# Nanobody substitutions against an Achromobacter DUF6984 protein

Target, a DUF6984 family protein from Achromobacter: MMRKLRAAEIGFLKKMIECSGCERKISWPLEDLLVEEMDDGDMGSLSFVSEKSCRALGEDIAKTEFFDKDGILVLVTLSLDNYGDLFEMDVWKTDFSRLIAFPIV

Starting nanobody, numbered sequentially along the chain: QVQLVQSGGGLVQAGGSLRLSCAASVRDFSGYIFGWYRQAPGKQRELVADITTRGTTLYADSGKGRFTISRDNAKNTVYLQMNRLKPEDTAVYYCHARVKYSLEDQAWGQGTQVTVSS

Co-folded model of the target and the binder:
């Protein structure tokens, strides 16, 4: 099911891109992008929707970590597709439980 | 089914170096994300380093600047180079493998003791 990014997701993504030192600009404002929630046990992973054909994983542009509300470490990787558009945000909670919340930035 | 076999630990004096190895028995090594974790006595297991399928790394603060994770897809092996070791680095180190979006397709190595004497 496609949806827009939530405010907490937008804030987290902006900080993640900024803190990575990546100077690459996203082609579209984050507020306009559509995402789908991945079937990952509610860890919070997102797939970015695109109309382009033959999409494939491209480069990782940022990788970071944070502690969830229960103190468990969460790893996040942001990647582009082969066209240079946002592709995936991989969220992995290291005890395999569901994500409680993205941190407020 | 992924099986991980670790080697390279042991006893070392503070300031010394060790390289841990993790050989993966898997059909598509390049499709896995790997990590190194450690657990000291009485403490929770904690991340040390992580490396994506594309080779992007992340390091926990405890080893940042001293530890290097790497992968050799030709040998199906992941490494942790540990330099300038401190007594606080004493722990059992575990390698971990996962595929994106699959809790079932993950595995842990058997653990390797690293002991750093002062």
């Amino acid at each position: 099911m496609m949806r827009k990014l939530r405010a907490a997701e937008i804030g987290f993504l902006k900080k993640m891109i900024e803190c990575s030192g990546c100077e690459r600009k996203i082609s579209w404002p984050l507020e306009d992008l559509l995402v789908e929630e991945m079937d990952d046990g509610d860890m919070g992973s997102l797939s970015f929707v695109s109309e382009k054909s033959c999409r494939a994983l491209g480069e990782d542009i940022a990788k970071t970590e944070f502690f969830d509300k229960d103190g468990i470490l969460v790893l996040v990787t942001l990647s582009l597709d082969n066209y240079g558009d946002l592709f995936e945000m991989d969220v992995w909670k290291t005890d395999f439980s569901r994500l409680i919340a993205f941190p407020i930035v | 089914q992924v099986q991980l076999v670790q080697s390279g630990g042991g006893l070392v004096q503070a300031g010394g170096s060790l390289r841990l190895s993790c050989a993966a028995s898997v059909r598509d090594f390049s499709g896995y994300i790997f990590g190194w974790y450690r657990q000291a006595p009485g403490k929770q297991r904690e991340l040390v380093a992580d490396i994506t399928t594309r080779g992007t790394t992340l390091y926990a603060d405890s080893g940042k600047g001293r530890f290097t994770i790497s992968r050799d897809n030709a040998k199906n092996t992941v490494y942790l180079q540990m330099n300038r070791l401190k007594p606080e680095d004493t722990a059992v180190y575990y390698c971990h493998a996962r595929v994106k979006y699959s809790l079932e397709d993950q595995a842990w190595g058997q653990g390797t003791q690293v002991t750093v004497s002062s």

All structures and binding effects described here are inferred by computation, not observed in experiments.

## 1. T53I and T56H

In the binder's CDR2, Thr53 grazes target Leu57, while Thr56 hydrogen-bonds to target Asp60 and rests against Lys63. The pair is predicted to be severely damaging, so the starting nanobody remains the working design. No reliable complex emerges. Histidine may be too large to reproduce threonine's hydrogen bond, though T53I could also contribute.

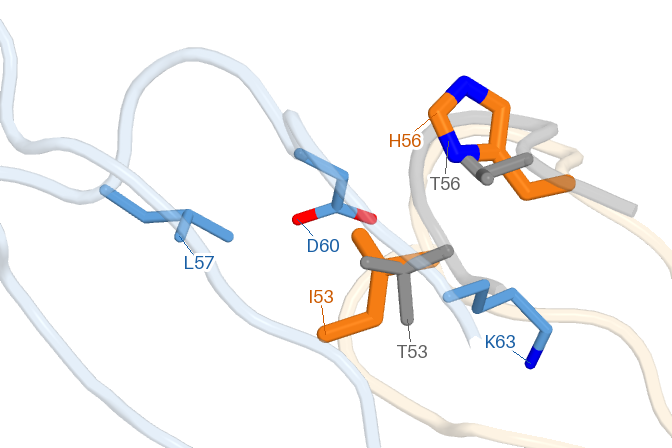
T53I and T56H near target Leu57, Asp60 and Lys63, with old side chains gray, new ones orange and target residues blue. In every panel, a dashed line is a polar contact in that particular model; the text follows the consensus of the predictions, so the two can differ.

## 2. L58F and R98Y

Binder Leu58 in CDR2 lies across target Lys63, Thr64 and Glu65; Arg98 in CDR3 forms a salt bridge with target Asp90 and leans on Trp92. Predicted binding is far weaker, and both substitutions are dropped. The binder cannot be placed with confidence. Tyrosine lacks the charge to pair with Asp90, one plausible cause.

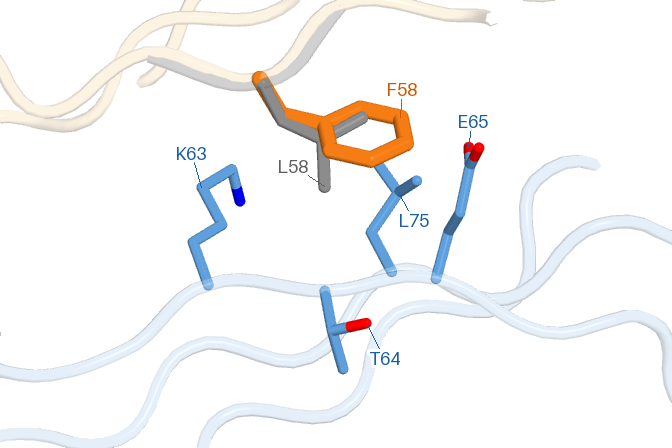
L58F, overlaid on the earlier pose, beside target Lys63, Thr64, Glu65 and Leu75.

## 3. D50Y and T56N

In CDR2, Asp50 pairs with the charge of target Lys63 and touches Leu75, while binder Thr56 hydrogen-bonds to target Asp60. The result is a large predicted loss, and neither substitution stays. There is no dependable structure to inspect, but tyrosine removes a charge and adds bulk, and asparagine may misalign the hydrogen bond.

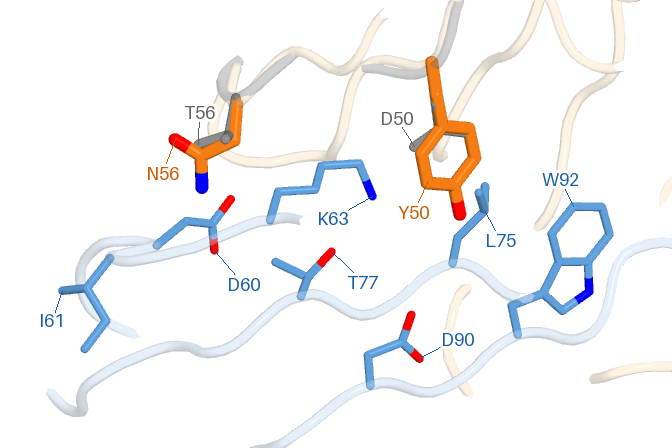
D50Y and T56N, overlaid on the earlier pose, near target Asp60, Lys63 and Leu75.

## 4. R54G and L103P

Arg54 in CDR2 hydrogen-bonds to the target backbone at Leu57 and Gly58; Leu103 in CDR3 only brushes target Met43 and Phe96. This design is computed to be highly unfavorable and is set aside. Its placement is uncertain. Glycine has no side chain to reach the target loop, and proline may distort CDR3.

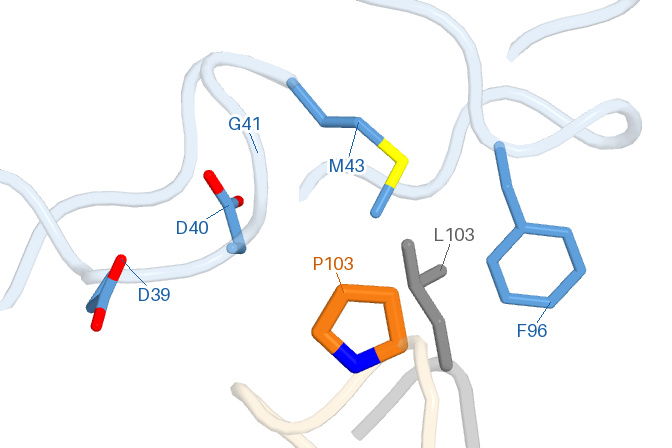
L103P near target Asp40, Met43 and Phe96.

## 5. T52R and L58F

In CDR2, Thr52 hydrogen-bonds to target Asp60 and touches Lys63, and binder Leu58 covers target Lys63 through Glu65. Predicted binding is far stronger, and this becomes the working design.

Arg52 hydrogen-bonds to target Thr77 and forms a salt bridge with Asp90, while binder Phe58 settles against target Lys63 and Leu75. In the framework, Tyr37 gains target Trp92 and Phe96, and Leu47 trades target Leu73 for Thr94. Binder Asp50 loses its salt bridge to Lys63. A long cation reaching an acid and a ring covering nonpolar surface probably outweigh that loss. Since Phe58 is accommodated here, R98Y looks the likelier problem in design 2.

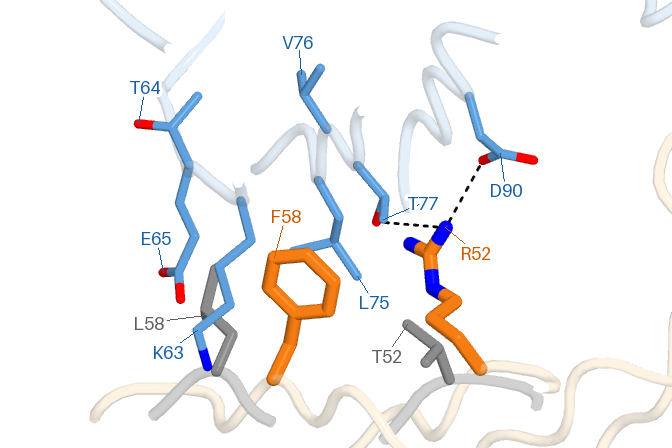
T52R and L58F with target Lys63, Leu75, Thr77 and Asp90.

## 6. Y59R and Y101N

Tyr59 in CDR2 skims target Glu65, and Tyr101 in CDR3 rests on target Met38. The pair is computed to be unfavorable and is not kept. Arg59 remains marginal to Glu65, and binder Asn101 hardly reaches target Asp39. Removing the aromatic cover from the methionine is a likely cost.

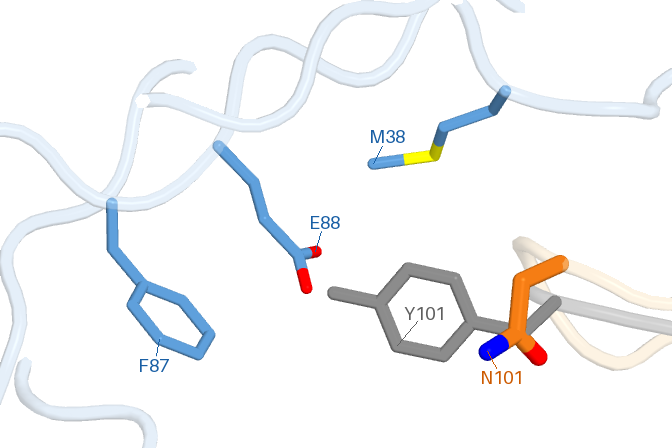
Y101N with target Met38, Phe87 and Glu88.

## 7. I33V and F58I

Ile33 in CDR1 makes only glancing contact with target Asp90, whereas Phe58 in CDR2 presses on target Lys63 and Leu75. A large predicted loss leaves the working design unchanged. No convincing binding mode is found. Branched isoleucine may be a poor replacement for the flat ring, although its effect is not isolated.

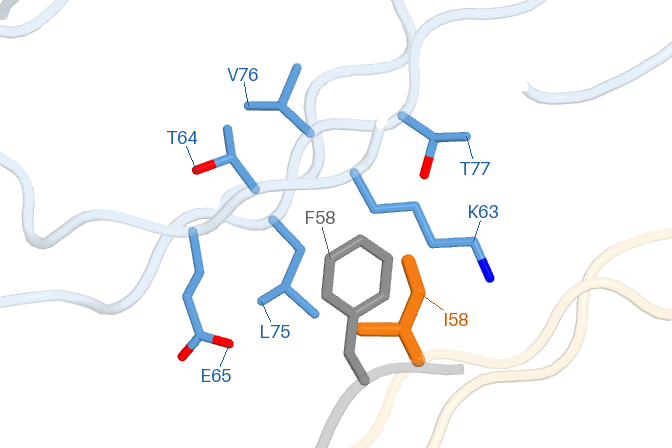
F58I with target Lys63, Leu75, Val76 and Thr77.

## 8. F58Q and Y101W

Two binder rings change: Phe58, which lies on target Lys63 and Leu75, and Tyr101, which lies on target Met38. The combination is predicted to be very damaging and is discarded. The complex is unresolved. Glutamine would put a polar amide on a nonpolar patch, and tryptophan may not fit tyrosine's space.

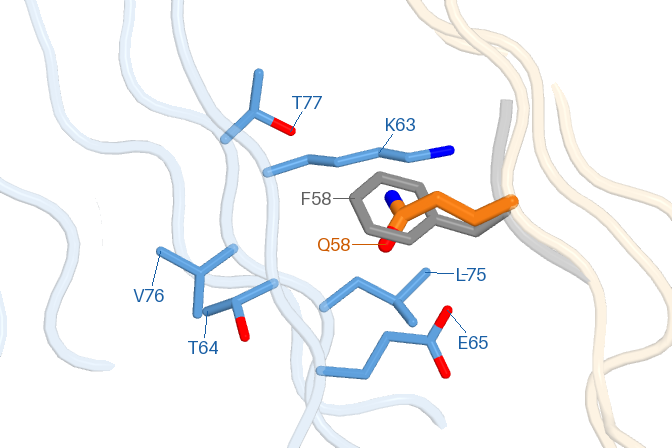
F58Q, overlaid on the earlier pose, near target Lys63 and Leu75.

## 9. L103R and Q106M

In CDR3, Leu103 sits against target Asp40 and Gln106 lightly touches target Trp92. The pair is predicted to be advantageous and joins the working design. Arg103 hydrogen-bonds to the backbone of target Phe96, while binder Met106 still only grazes Trp92. Binder Arg52 also packs against target Thr77 and Asp90. Arginine plausibly suits the acidic loop nearby better than leucine does, but either substitution could be responsible.

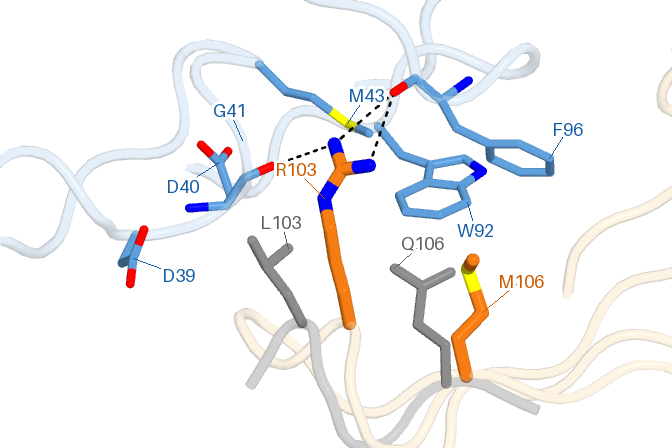
L103R and Q106M with target Asp39, Asp40, Trp92 and Phe96.

## 10. D50L and R98S

Binder Asp50 now rests on target Leu75, and binder Arg98 retains its salt bridge to target Asp90 and its contact with Trp92. Predicted binding is much weaker, so both original residues stay. No trustworthy arrangement appears. Serine offers neither arginine's charge nor its reach, which may outweigh any nonpolar contact that leucine could add.

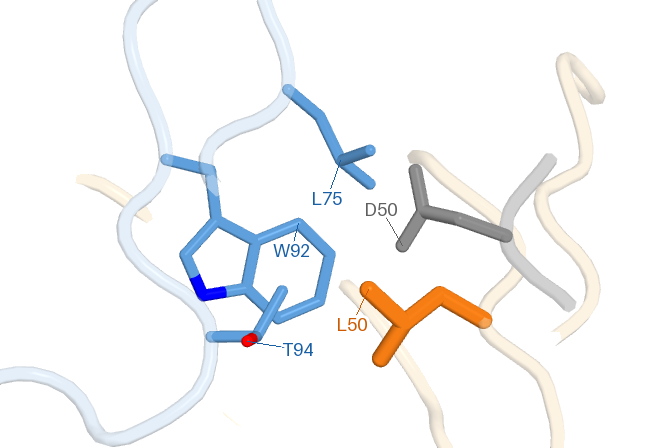
D50L with target Leu75, Trp92 and Thr94.

## 11. R54H and R103Y

Both binder arginines hydrogen-bond to the target backbone, Arg54 at Leu57 and Arg103 at Phe96. Replacing them brings a predicted loss, and they are retained. His54 merely brushes target Leu57 and Asp60, and binder Tyr103 lies against target Asp40. Both backbone bonds disappear, suggesting that these rings cannot match arginine's flexible reach.

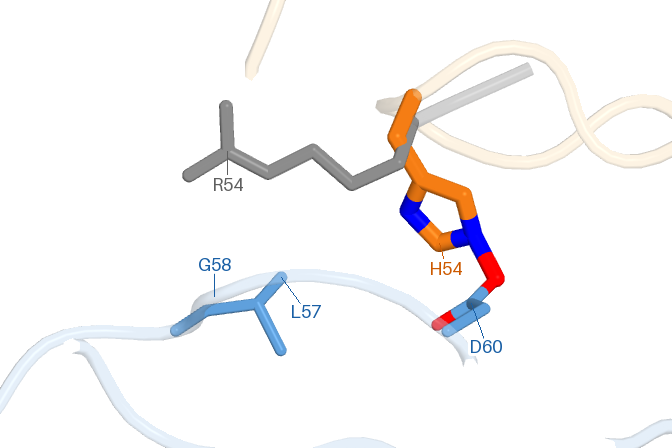
R54H with target Leu57, Gly58 and Asp60.

## 12. T56Y and F58I

In CDR2, Thr56 hydrogen-bonds to target Asp60, Phe58 covers target Leu75, and both touch target Lys63. The design is computed to be strongly unfavorable and is dropped. It yields no reliable docking. F58I recurs from design 7, pointing to a need for the ring, though tyrosine could also crowd Asp60.

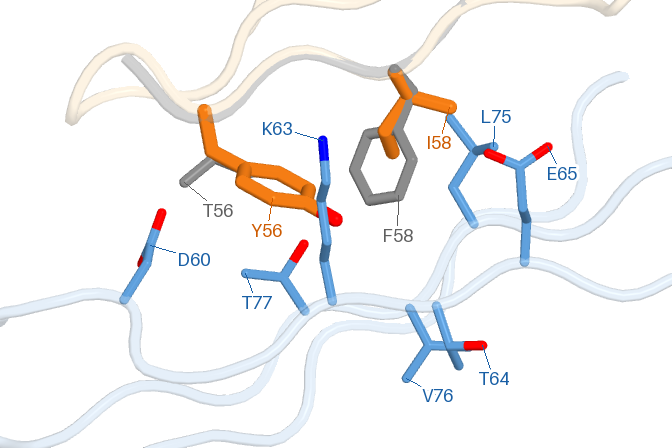
T56Y and F58I, overlaid on the earlier pose, near target Asp60, Lys63 and Leu75.

## 13. R98S and Y101W

In CDR3, Arg98 engages target Asp90 and Trp92; binder Tyr101 now touches target Met38 and Ser45 and hydrogen-bonds to Glu88. The predicted loss is large, and the working design stands. New contacts cannot be assigned. Each substitution has already appeared in a poor design, and together they may strip away polar links to both acids.

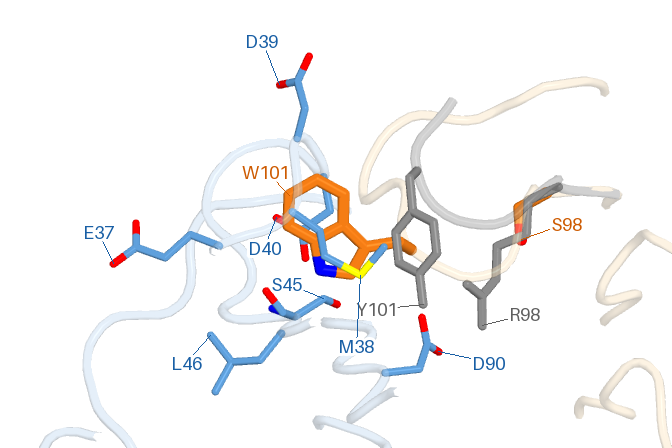
R98S and Y101W, overlaid on the earlier pose, near target Met38, Ser45 and Asp90.

## 14. R52L and R54G

In CDR2, Arg52 lies along target Thr77 and pairs with Asp90, while binder Arg54 bonds to the backbone of target Leu57. The substitutions are predicted to be heavily damaging and are rejected. Leu52 still touches Thr77 but cannot form the salt bridge, and binder Gly54 scarcely meets target Asp60. Packing alone apparently cannot replace these polar anchors.

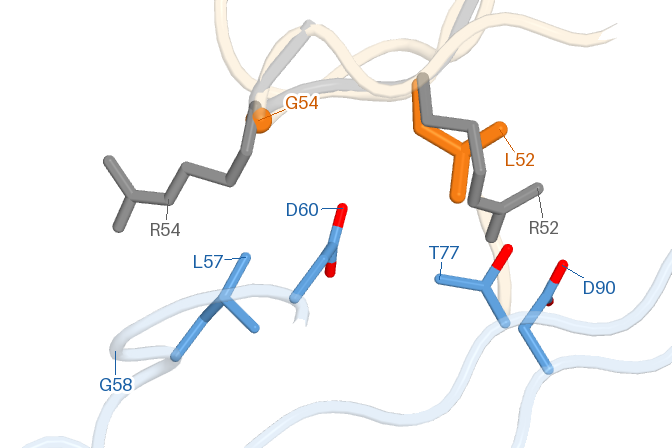
R52L and R54G with target Leu57, Asp60, Thr77 and Asp90.

## 15. I33S and V99R

Neither Ile33 in CDR1 nor Val99 in CDR3 has a consistent target contact in the working design. The pair is computed to be favorable and is carried forward.

The new residues also lack steady partners, so direct contacts do not explain the gain. Binder Arg52 adds hydrogen bonds to the target backbone at Leu75 and Asp90, shifting its packing from Asp90 to Leu75. Binder Arg54 loses its bond to target Leu57, and binder Lys100 its salt bridge to target Glu88. An indirect adjustment of the loops is possible.

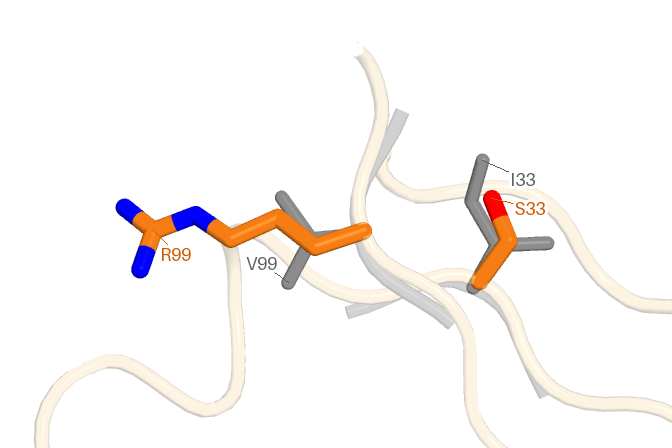
I33S and V99R, with no target residue near enough to draw.

## 16. Y101D and R103F

In CDR3, Tyr101 touches target Met38 and hydrogen-bonds to Glu88, while binder Arg103 now bonds to the backbone of target Asp40. Predicted binding is weaker, and neither substitution is adopted. Asp101 finds no stable partner and Phe103 only skims target Asp39; binder Arg52 and Thr56 also lose some packing. Adding a negative charge and removing a positive one probably suits this acidic region poorly.

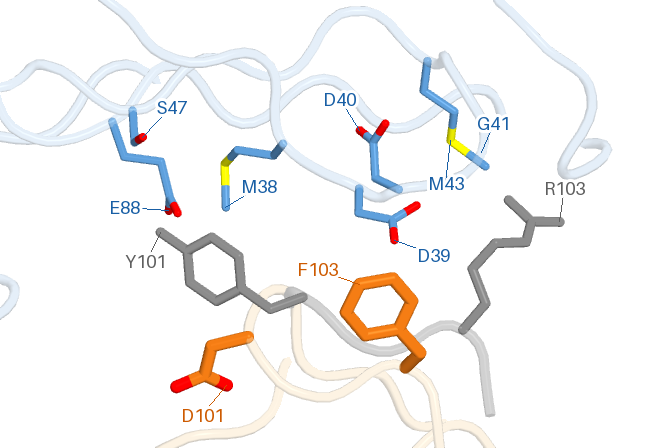
Y101D and R103F with target Met38, Asp39, Asp40 and Glu88.

## The resulting design

Design 15 is the best overall, carrying I33S, T52R, L58F, V99R, L103R and Q106M. Its complex is modelled with confidence, and predicted binding is far stronger than at the start.

Its sequence: QVQLVQSGGGLVQAGGSLRLSCAASVRDFSGYSFGWYRQAPGKQRELVADIRTRGTTFYADSGKGRFTISRDNAKNTVYLQMNRLKPEDTAVYYCHARRKYSREDMAWGQGTQVTVSS

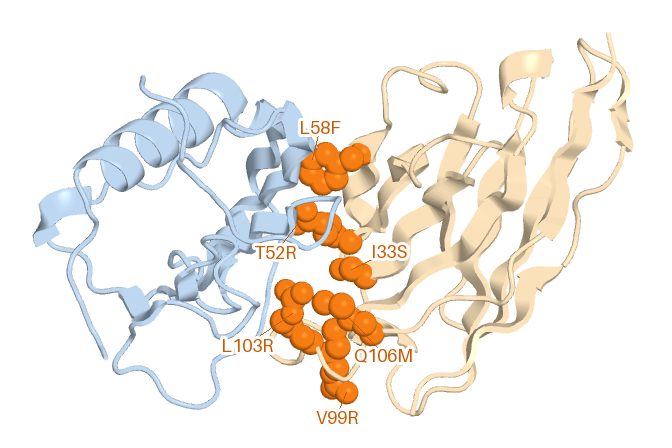
The whole final complex, with the target pale blue, the binder pale orange and side chains that differ from the start as orange spheres.

## What this target wants

The predictions favor long, positive side chains facing the target's acids and exposed backbone. Binder Arg52 reaches target Thr77 and Asp90, and binder Lys100 forms salt bridges with target Asp40 and Asp90. Binder Arg54 and Arg103 bond to the target backbone at Gly58 and Asp40, respectively. Arginine also appears preferred at binder position 98, although in the final model it only lies against target Trp92.

They also favor rings on nonpolar patches: binder Phe58 over target Leu75 and Lys63, and binder Tyr101 on target Met38, with a hydrogen bond to Glu88. Binder Tyr37, His96, Met106 and Trp108 gather around the target's Trp92 and Phe96 patch. Small polar residues seem to suit binder positions 50 and 56, with Thr56 bonding to target Asp60.

The predictions argue against removing the contacting arginines, replacing Phe58 or Tyr101, or adding bulk at positions 50 and 56. Because every substitution is tested alongside another, these preferences for individual positions remain inferences.